User: Which surface of the target does this binder cover? The target is a cysteine proteinase from a flowering plant, and the binder is an 80-residue minibinder.

Target: METPIMVKNAGLLLTTLCVLWIPSMASETHRLPKYNSESMQRRYNRWLAKHGRRYKTRDEYLLRFGIYMSNVQFINDFNSRNLSYKLTDNKFADLGNDEFRSIYLGYNHDTRQYPSSNSSARFKVPTAVDWGEEGAGTGVDWREEGAVTAVKDQGQCGSCWAFSAVAAIEGINKIKTGKLVSLSEQELVDCDVNKDNQGCSGGYMEKAFSFVTENGGITSENDYPYNGQDNPCEQAKTKDYAVTINGYGKVPPNAEEFLQLILSLQPVSVAIDASGYEFQLYSEGIFSGFCGVTLNHGVTAIGYGGTGDDRYWIVKNSWGEDWGENGYIRMARGTGDEKGICGILMEGSYPMKN

Starting binder: IDDLFDKIGLTKNQQNNFKDIFKKYGLDSEDTIDIFKRFLKGELDEDELRKLVDDEKFEFFVQFRKLLFGNDPNYPDIFK

Folding the sequences together gives this model.
């Protein structure tokens, strides 16, 4: 029954994919594999089963297999360098990096400043300083204080800005009230829509904080559940809010000691450059580079730790628990780079709560 | 300063972060710390603070007060 319909649609889909995309992907993967193709085939089939991945057509299956093989080769070459972190064939391993960036990144880089509540940097960033050696290097992990909800999943919606803002609000609410309440990203996606915030097409955490402040609060995840799509705002749900905030502040940019200070008081929304293959395929360890500073992804810093050269930020992502370290990434701290690892020091913000 | 941070309810880790920033930016003189403590306690308003410190220290102290207390209407009451 479904088979005859899918066969007809698959024929059209195959023709379109073959004409539009195959030459580009084939040129990137023509140096395929160092592996026996039967062994790689079995690995790929296990990977498909693990991630629940199914393609509509055999042509798409073969195309994705080529991408998967290319990514596995990259992973193996990268891991052989024995750096501070490792990659794996995670749930994004059937994606080329351009496709990955177009789907899962949703921070809109805006050079305009927000003067209200902004913490403009008034002090020059000192030369590279080992913050971990002066007593200020003691770790912070807001998960240990029960101030962090389970890792969430934005899906194929560019709503990372909403997940970043919500995680920071969930954190400060626990800190100020003693209650951890999972809050609605979908309310932000649907209702915080303006020239700056555009739901699944991207946004800014500072604007989300302004929305929550002006709305008088934000509702719970249960009352306004996430579906990963742009919807009309359910205005009635926005009035039964669970948590309030009293504005927001900005972390002074390019000043590692201020991010560390503010993070010792609460979780902090940050923007990063997450566009590289190394971030896409991140598995574990201290992510120490191979990224720029073109801010394209909103995440939440929830702690810091380590000593000497092994210092890190603890960052909550919104790509599910099966990415990174159970949905988290440890990102190098104290690198001496003014803008920090992947630009993490450039655009930090945090909700204020009385 | 330690007594003030304890009264506010800061952990040792949080207090150390503040003190390290104070040291790093040259804000750890006895006179500067006294001005900061008076500002946190509400004994100085922003106009009075601006007369006592340069522009860089002023912005620093205003931002630190906002970080610690935000817009809490009960802020002065914790120092009664």
């Amino acid at each position: 029954m479904e088979t005859p319909i899918m066969v007809k649609n698959a024929g059209l889909l195959l023709t379109t994919l073959c004409v539009l995309w195959i030459p580009s992907m084939a040129s990137e993967t023509h140096r395929l594999p160092k592996y026996n193709s039967e062994s790689m085939q079995r690995r790929y089939n296990r990977w498909l089963a693990k991630h629940g991945r199914r393609y509509k057509t055999r042509d798409e299956y073969l195309l994705r297999f080529g991408i998967y093989m290319s990514n596995v080769q990259f992973i193996n070459d990268f891991n052989s360098r024995n750096l501070s972190y490792k990659l794996t064939d995670n749930k994004f391993a059937d994606l080329g990096n351009d496709e990955f960036r177009s789907i899962y990144l949703g921070y809109n880089h805006d050079t305009r400043q927000y003067p209200s509540s902004n913490s403009s940097a008034r002090f020059k960033v000192p030369t590279a300083v080992d913050w971990g050696e002066e007593g200020a290097g003691t770790g912070v992990d807001w998960r240990e204080e029960g101030a962090v909800t389970a890792v969430k999943d934005q899906g194929q919606c560019g709503s990372c800005w909403a997940f970043s803002a919500v995680a920071a609000i969930e954190g400060i609410n626990k800190i100020k009230t003693g209650k951890l309440v999972s809050l609605s990203e979908q309310e932000l996606v649907d209702c915080d829509v303006n020239k700056d915030n555009q739901g699944c097409s991207g946004g800014y955490m500072e604007k989300a904080f302004s929305f929550v402040t002006e709305n008088g609060g934000i509702t719970s995840e249960n009352d306004y559940p996430y579906n990963g799509q742009d919807n009309p705002c359910e205005q009635a749900k926005t009035k039964d809010y669970a948590v309030t905030i009293n504005g927001y502040g900005k972390v002074p940019p390019n000043a590692e000691e201020f991010l560390q200070l503010i993070l010792s008081l609460q979780p902090v929304s940050v923007a990063i450059d997450a566009s590289g293959y190394e971030f896409q395929l991140y598995s574990e360890g201290i992510f120490s580079g191979f990224c720029g500073v073109t801010l394209n992804h909103g995440v939440t810093a929830i702690g810091y730790g380590g000593t000497g050269d092994d210092r890190y930020w603890i960052v909550k992502n919104s790509w599910g628990e099966d990415w990174g370290e159970n949905g988290y990434i440890r990102m190098a701290r104290g690198t001496g780079d003014e803008k920090g690892i992947c630009g993490i020091l450039m655009e930090g913000s945090y909700p204020m709560k009385n | 300063i330690d007594d003030l941070f304890d009264k506010i309810g800061l952990t040792k880790n949080q207090q150390n972060n503040f003190k390290d920033i104070f040291k790093k930016y040259g804000l750890d003189s006895e006179d500067t710390i006294d001005i900061f403590k008076r500002f946190l306690k509400g004994e100085l308003d922003e106009d009075e603070l601006r007369k006592l410190v340069d522009d860089e220290k002023f912005e620093f102290f205003v931002q630190f007060r906002k970080l610690l207390f935000g817009n809490d209407p009960n802020y002065p009451d914790i120092f009664k």

Reply: It covers a target helix bearing the hydrophobic Phe258, Leu261 and Leu265 and the polar Glu257, Gln260 and Ser264, along with nearby loops and strands. The binder uses mainly its second and fifth helices. All structures and outcomes here are computed predictions, not measurements.

User: Say we engineer N17D into the binder. Gain, loss, or no real change in binding?

Reply: A predicted loss. Asn17, in the binder's second helix, hydrogen-bonds to the target's Gln260 and Tyr304 and rests against Leu261. Aspartate adds a charge and lacks the amide's hydrogen-bond donor, which may spoil that pairing, though the candidate cannot be placed reliably. The starting design remains the current lead.

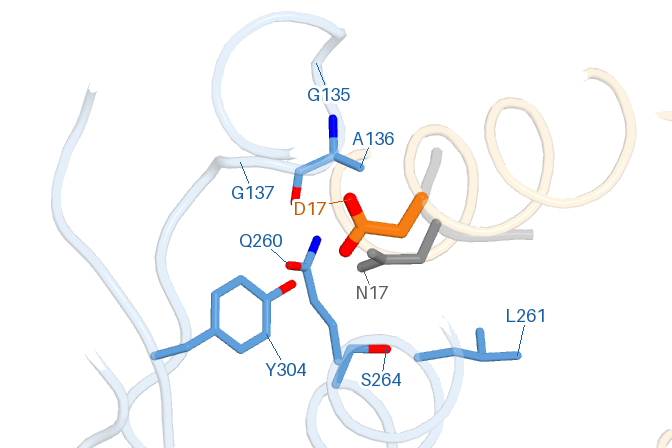
N17D laid onto the earlier pose near target Gln260, Leu261 and Tyr304, with the old side chain gray, the new one orange and target residues blue. Dashes in these pictures mark polar contacts in a single prediction; the text counts only contacts that most of the models share.

User: Does L10M/L27F weaken or strengthen the association?

Reply: It is predicted to weaken it, so neither swap stays. Both sit in binder loops: Leu10 only grazes the target's Leu265, and Leu27 makes no lasting contact. The candidate has no dependable pose, and the contacts do not explain the loss.

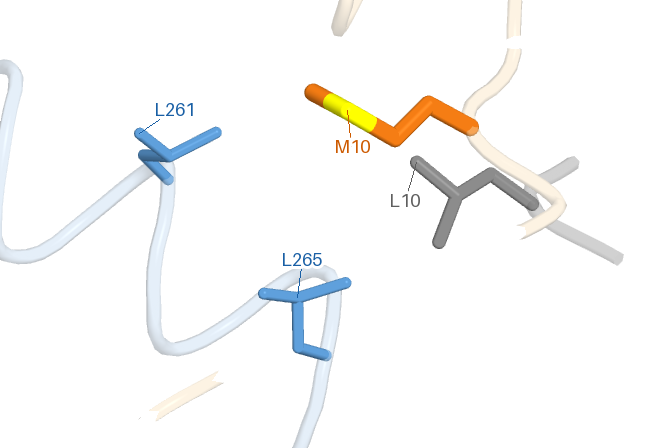
L10M beside target Leu261 and Leu265.

User: Summarise the binding consequence of F18I/D20F.

Reply: Greatly enhanced binding, as modelled. In the second helix, Asp20 lies near the target's Glu134, a like charge. Phe20 removes that pairing and lays a ring against target Val129, Trp131, Ala136 and Glu257. Ile18 keeps Phe18's contact with target Leu261 but gives up Leu265. Trading repulsion for hydrophobic packing is a plausible explanation, although neither swap is tested alone. This candidate becomes the current lead.

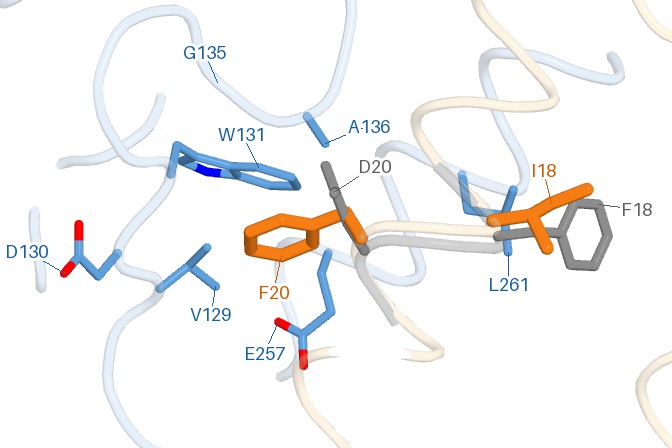
F18I/D20F with target Val129, Trp131, Ala136, Glu257 and Leu261.

User: Say we introduce F20D/N71E. Gain, loss, or no real change?

Reply: A large predicted loss. Asp20 abandons the patch that Phe20 covers and just brushes target Thr138. In a binder loop, Glu71 loses Asn71's hydrogen bonds to target Asn246 and Asn354, while binder Asn13 loses its bonds to Thr138 and Tyr304. The result fits a need for the ring at position 20, but either swap could contribute. The current lead stands.

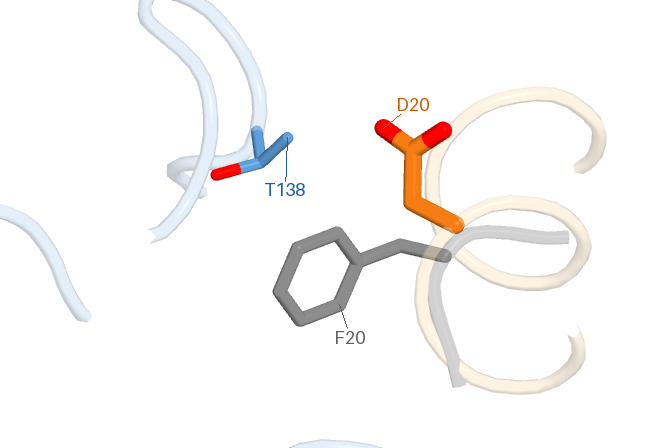
F20D near target Thr138, with the old binder laid onto the new pose.

User: Does I21V weaken or strengthen binding?

Reply: It strengthens it in the prediction, and Val21 is carried forward. This second-helix position touches target Glu257, Phe258 and Leu261 with either side chain. Valine, one carbon smaller, may fit more comfortably against the target helix, though its unchanged partners do not establish that. Elsewhere, the backbone of binder Leu68 gains a hydrogen bond to target Lys176.

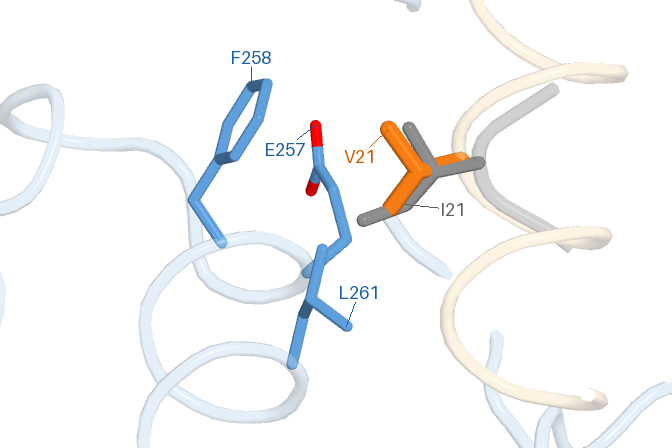
I21V against target Glu257, Phe258 and Leu261.

User: Sum up what Q63Y means for binding.

Reply: Enhanced predicted binding. Gln63, in the fifth helix, has no consistent partner on the target. Tyr63 reaches target Ala121, Phe123, Pro252 and Phe258, and hydrogen-bonds to Tyr350 and the backbone of Lys250. Tyrosine seems to suit this site by offering a ring to its nonpolar walls and a hydroxyl to its polar groups. The bond from binder Leu68 disappears, but this candidate becomes the current lead.

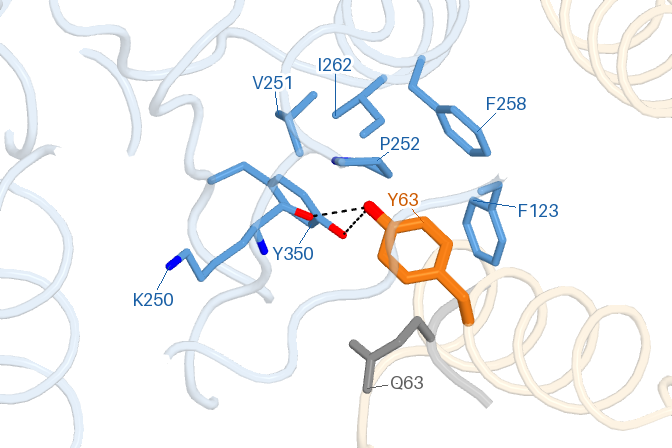
Q63Y among target Phe123, Lys250, Pro252, Phe258 and Tyr350.

User: Suppose we put in Q14W. Gain, loss, or no real change?

Reply: A computed loss. Gln14, in the second helix, hydrogen-bonds to the backbone of target Ser264 and touches Leu265. Tryptophan lies against Leu261 and Leu265 without that bond, and binder Val21 loses contact with Leu261. The bulky ring probably sacrifices a polar anchor while disturbing nearby packing. Gln14 stays.

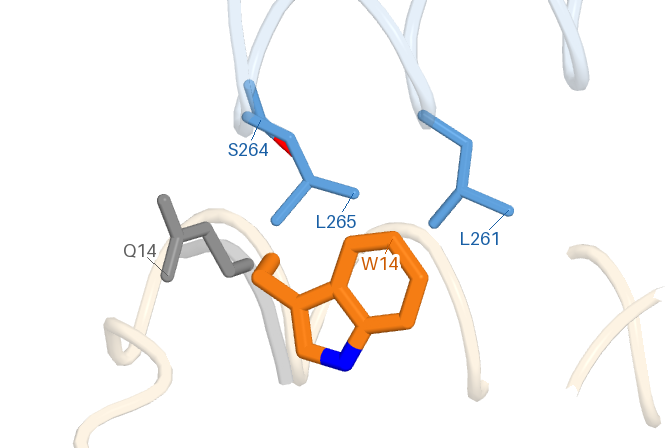
Q14W beside target Leu261, Ser264 and Leu265.

User: Does K24E/F60L weaken or strengthen the association?

Reply: Neither, by the prediction. Lys24, in the second helix, forms a salt bridge with target Glu257 and touches Val125 and Trp131, whereas Glu24 meets Val129 instead. In the fifth helix, Leu60 keeps Phe60's contacts with target Phe123 and Phe258. The salt bridge looks dispensable, unless the swaps offset each other. Neither is kept.

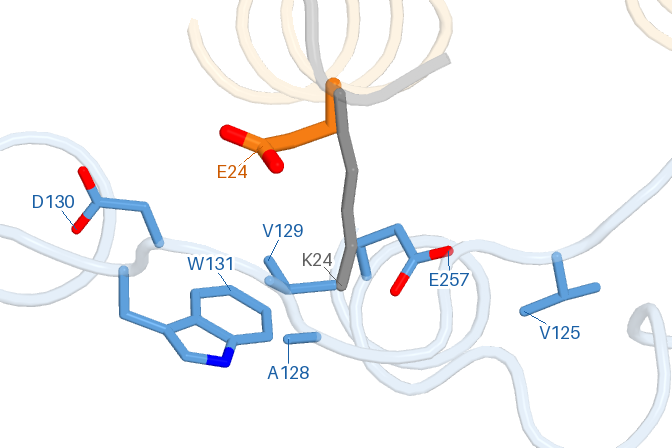
K24E with target Val125, Val129, Trp131 and Glu257.

User: Summarise the effect of D72N.

Reply: Essentially unaltered binding is expected. This binder loop residue hydrogen-bonds to target Asn354 through its backbone, which presumably makes the side chain's charge unimportant. Asn72 keeps the bond and adds some packing there. The current lead retains Asp72.

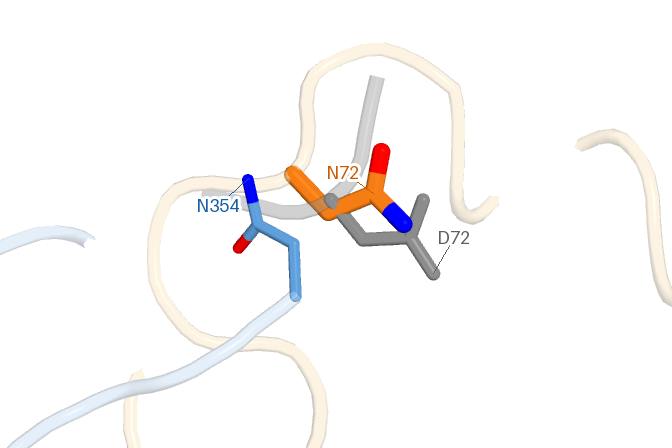
D72N next to target Asn354.

User: Say we make N16L. Gain, loss, or no real change?

Reply: No real change is predicted. Asn16, in the second helix, skims target Gly137. Leucine sits more fully against it, but a loop glycine probably offers little surface to bury. The swap is not adopted.

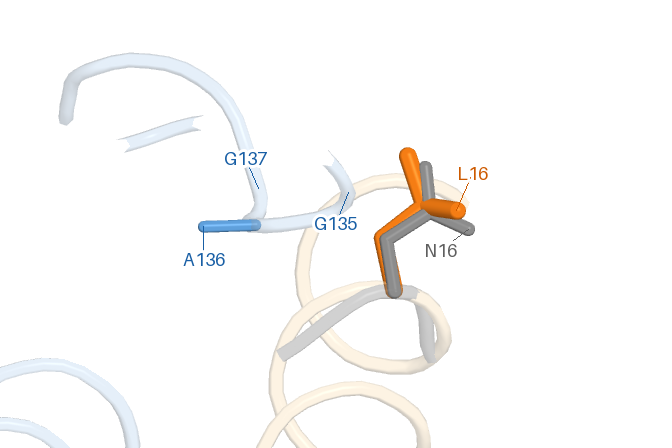
N16L alongside target Gly135, Ala136 and Gly137.

User: Is the association weaker or stronger with K66E?

Reply: Neither, as modelled. Lys66, in the fifth helix, leans on target Met352, which glutamate scarcely reaches. Binder Tyr63 also picks up a contact with target Arg122. Lys66 has no salt bridge to lose, which may be why reversing its charge is tolerated. The current lead is unchanged.

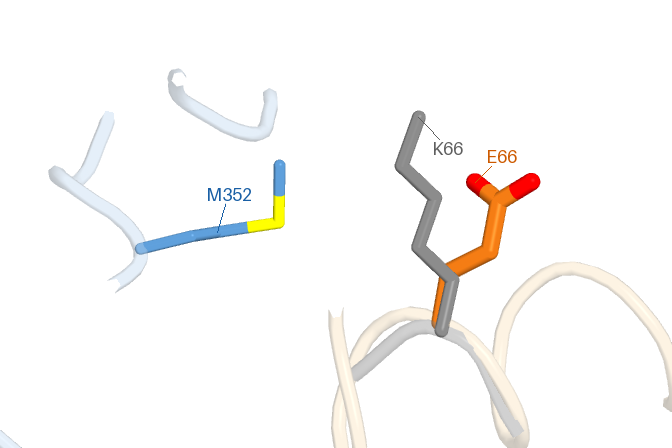
K66E near target Met352.

User: What is the binding consequence of Y63W?

Reply: Reduced predicted binding. Trp63 keeps target Pro252, Phe258 and the hydrogen bond to Tyr350, and adds Ile262. However, it loses Ala121, Phe123 and the bond to the Lys250 backbone, while binder Phe64 comes away from target Phe258 and Leu261. The site appears to favor tyrosine's shape and hydroxyl over a larger ring, and Tyr63 stays.

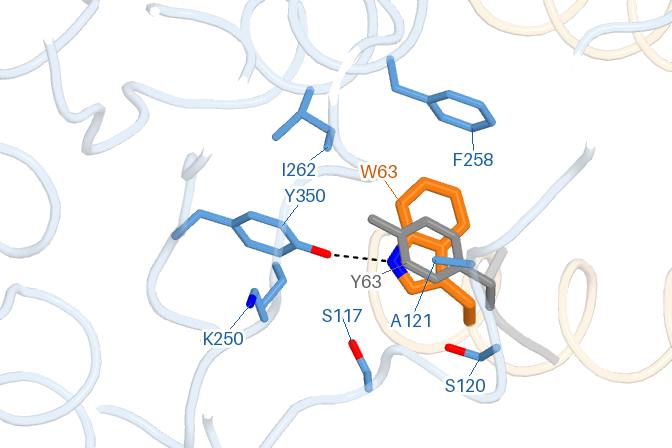
Y63W among target Ala121, Lys250, Phe258, Ile262 and Tyr350.

User: Say we engineer in N16M. Gain, loss, or no real change?

Reply: No real change in computed binding. Methionine lies across target Ala136 and Gly137, where Asn16 makes only a glancing contact. As with leucine, touching more of this loop seems to earn little. Asn16 remains.

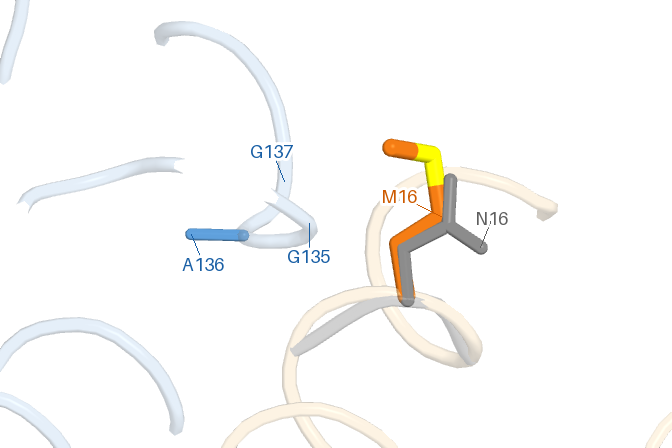
N16M alongside target Gly135, Ala136 and Gly137.

User: Does F60I/N71G weaken or strengthen binding?

Reply: It is predicted to do neither, and is not carried forward. Ile60 holds on to target Phe123 but loses Phe258. Gly71 gives up the hydrogen bonds to target Asn246 and Asn354 and only brushes Met352. New contacts may compensate, including a bond from binder Asn17 to the backbone of target Gly137. This tolerance hints that the F20D/N71E loss stems more from position 20, although glutamate at 71 could carry its own cost.

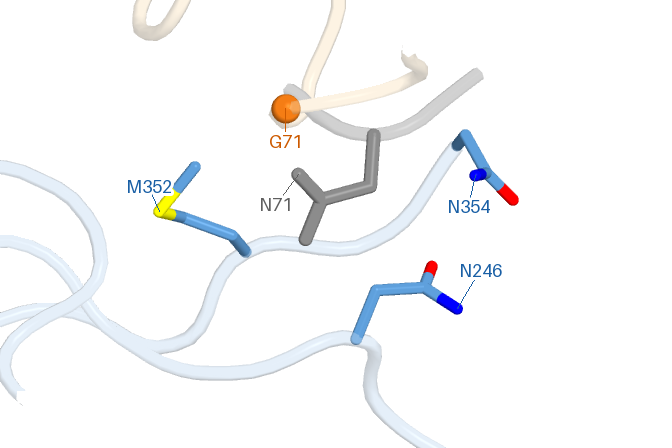
N71G with target Asn246, Met352 and Asn354.

User: Which design comes out best overall?

Reply: The one carrying F18I/D20F/I21V/Q63Y. It is predicted to bind far better than the start, with a confidently modelled interface.

Final binder: IDDLFDKIGLTKNQQNNIKFVFKKYGLDSEDTIDIFKRFLKGELDEDELRKLVDDEKFEFFVYFRKLLFGNDPNYPDIFK

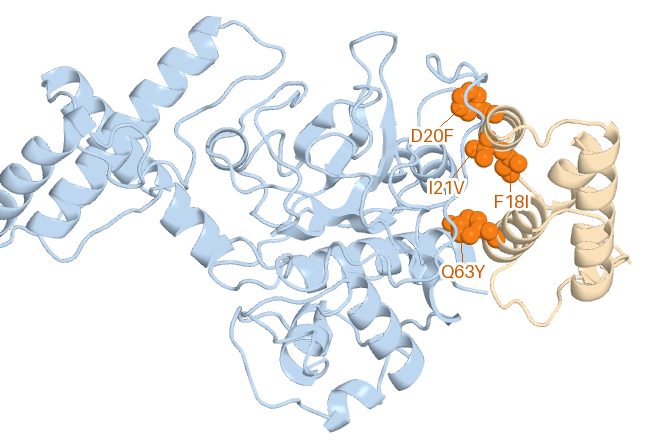
The whole final complex, with the target pale blue, the binder pale orange and the side chains that differ from the start as orange spheres.

User: What does this target want from a binder?

Reply: The predictions favor hydrophobic cover for target Phe258, Leu261 and Leu265, supplied by binder Ile18, Val21, Tyr25, Phe60, Phe64 and Leu67, with valine preferred to isoleucine at 21. They also favor aromatic side chains reaching the neighbouring loops: tyrosine at 63, which both packs and hydrogen-bonds, and probably phenylalanine at 20, whose evidence comes only from paired swaps. The binder's Gln14 and Asn17 are best left as hydrogen-bonding amides.

They disfavor aspartate at 17 and probably at 20, tryptophan at 14 or 63, and the L10M/L27F pair. Binder positions 16, 24, 60, 66, 71 and 72 tolerate some change, but none of the candidates altered there improves predicted binding.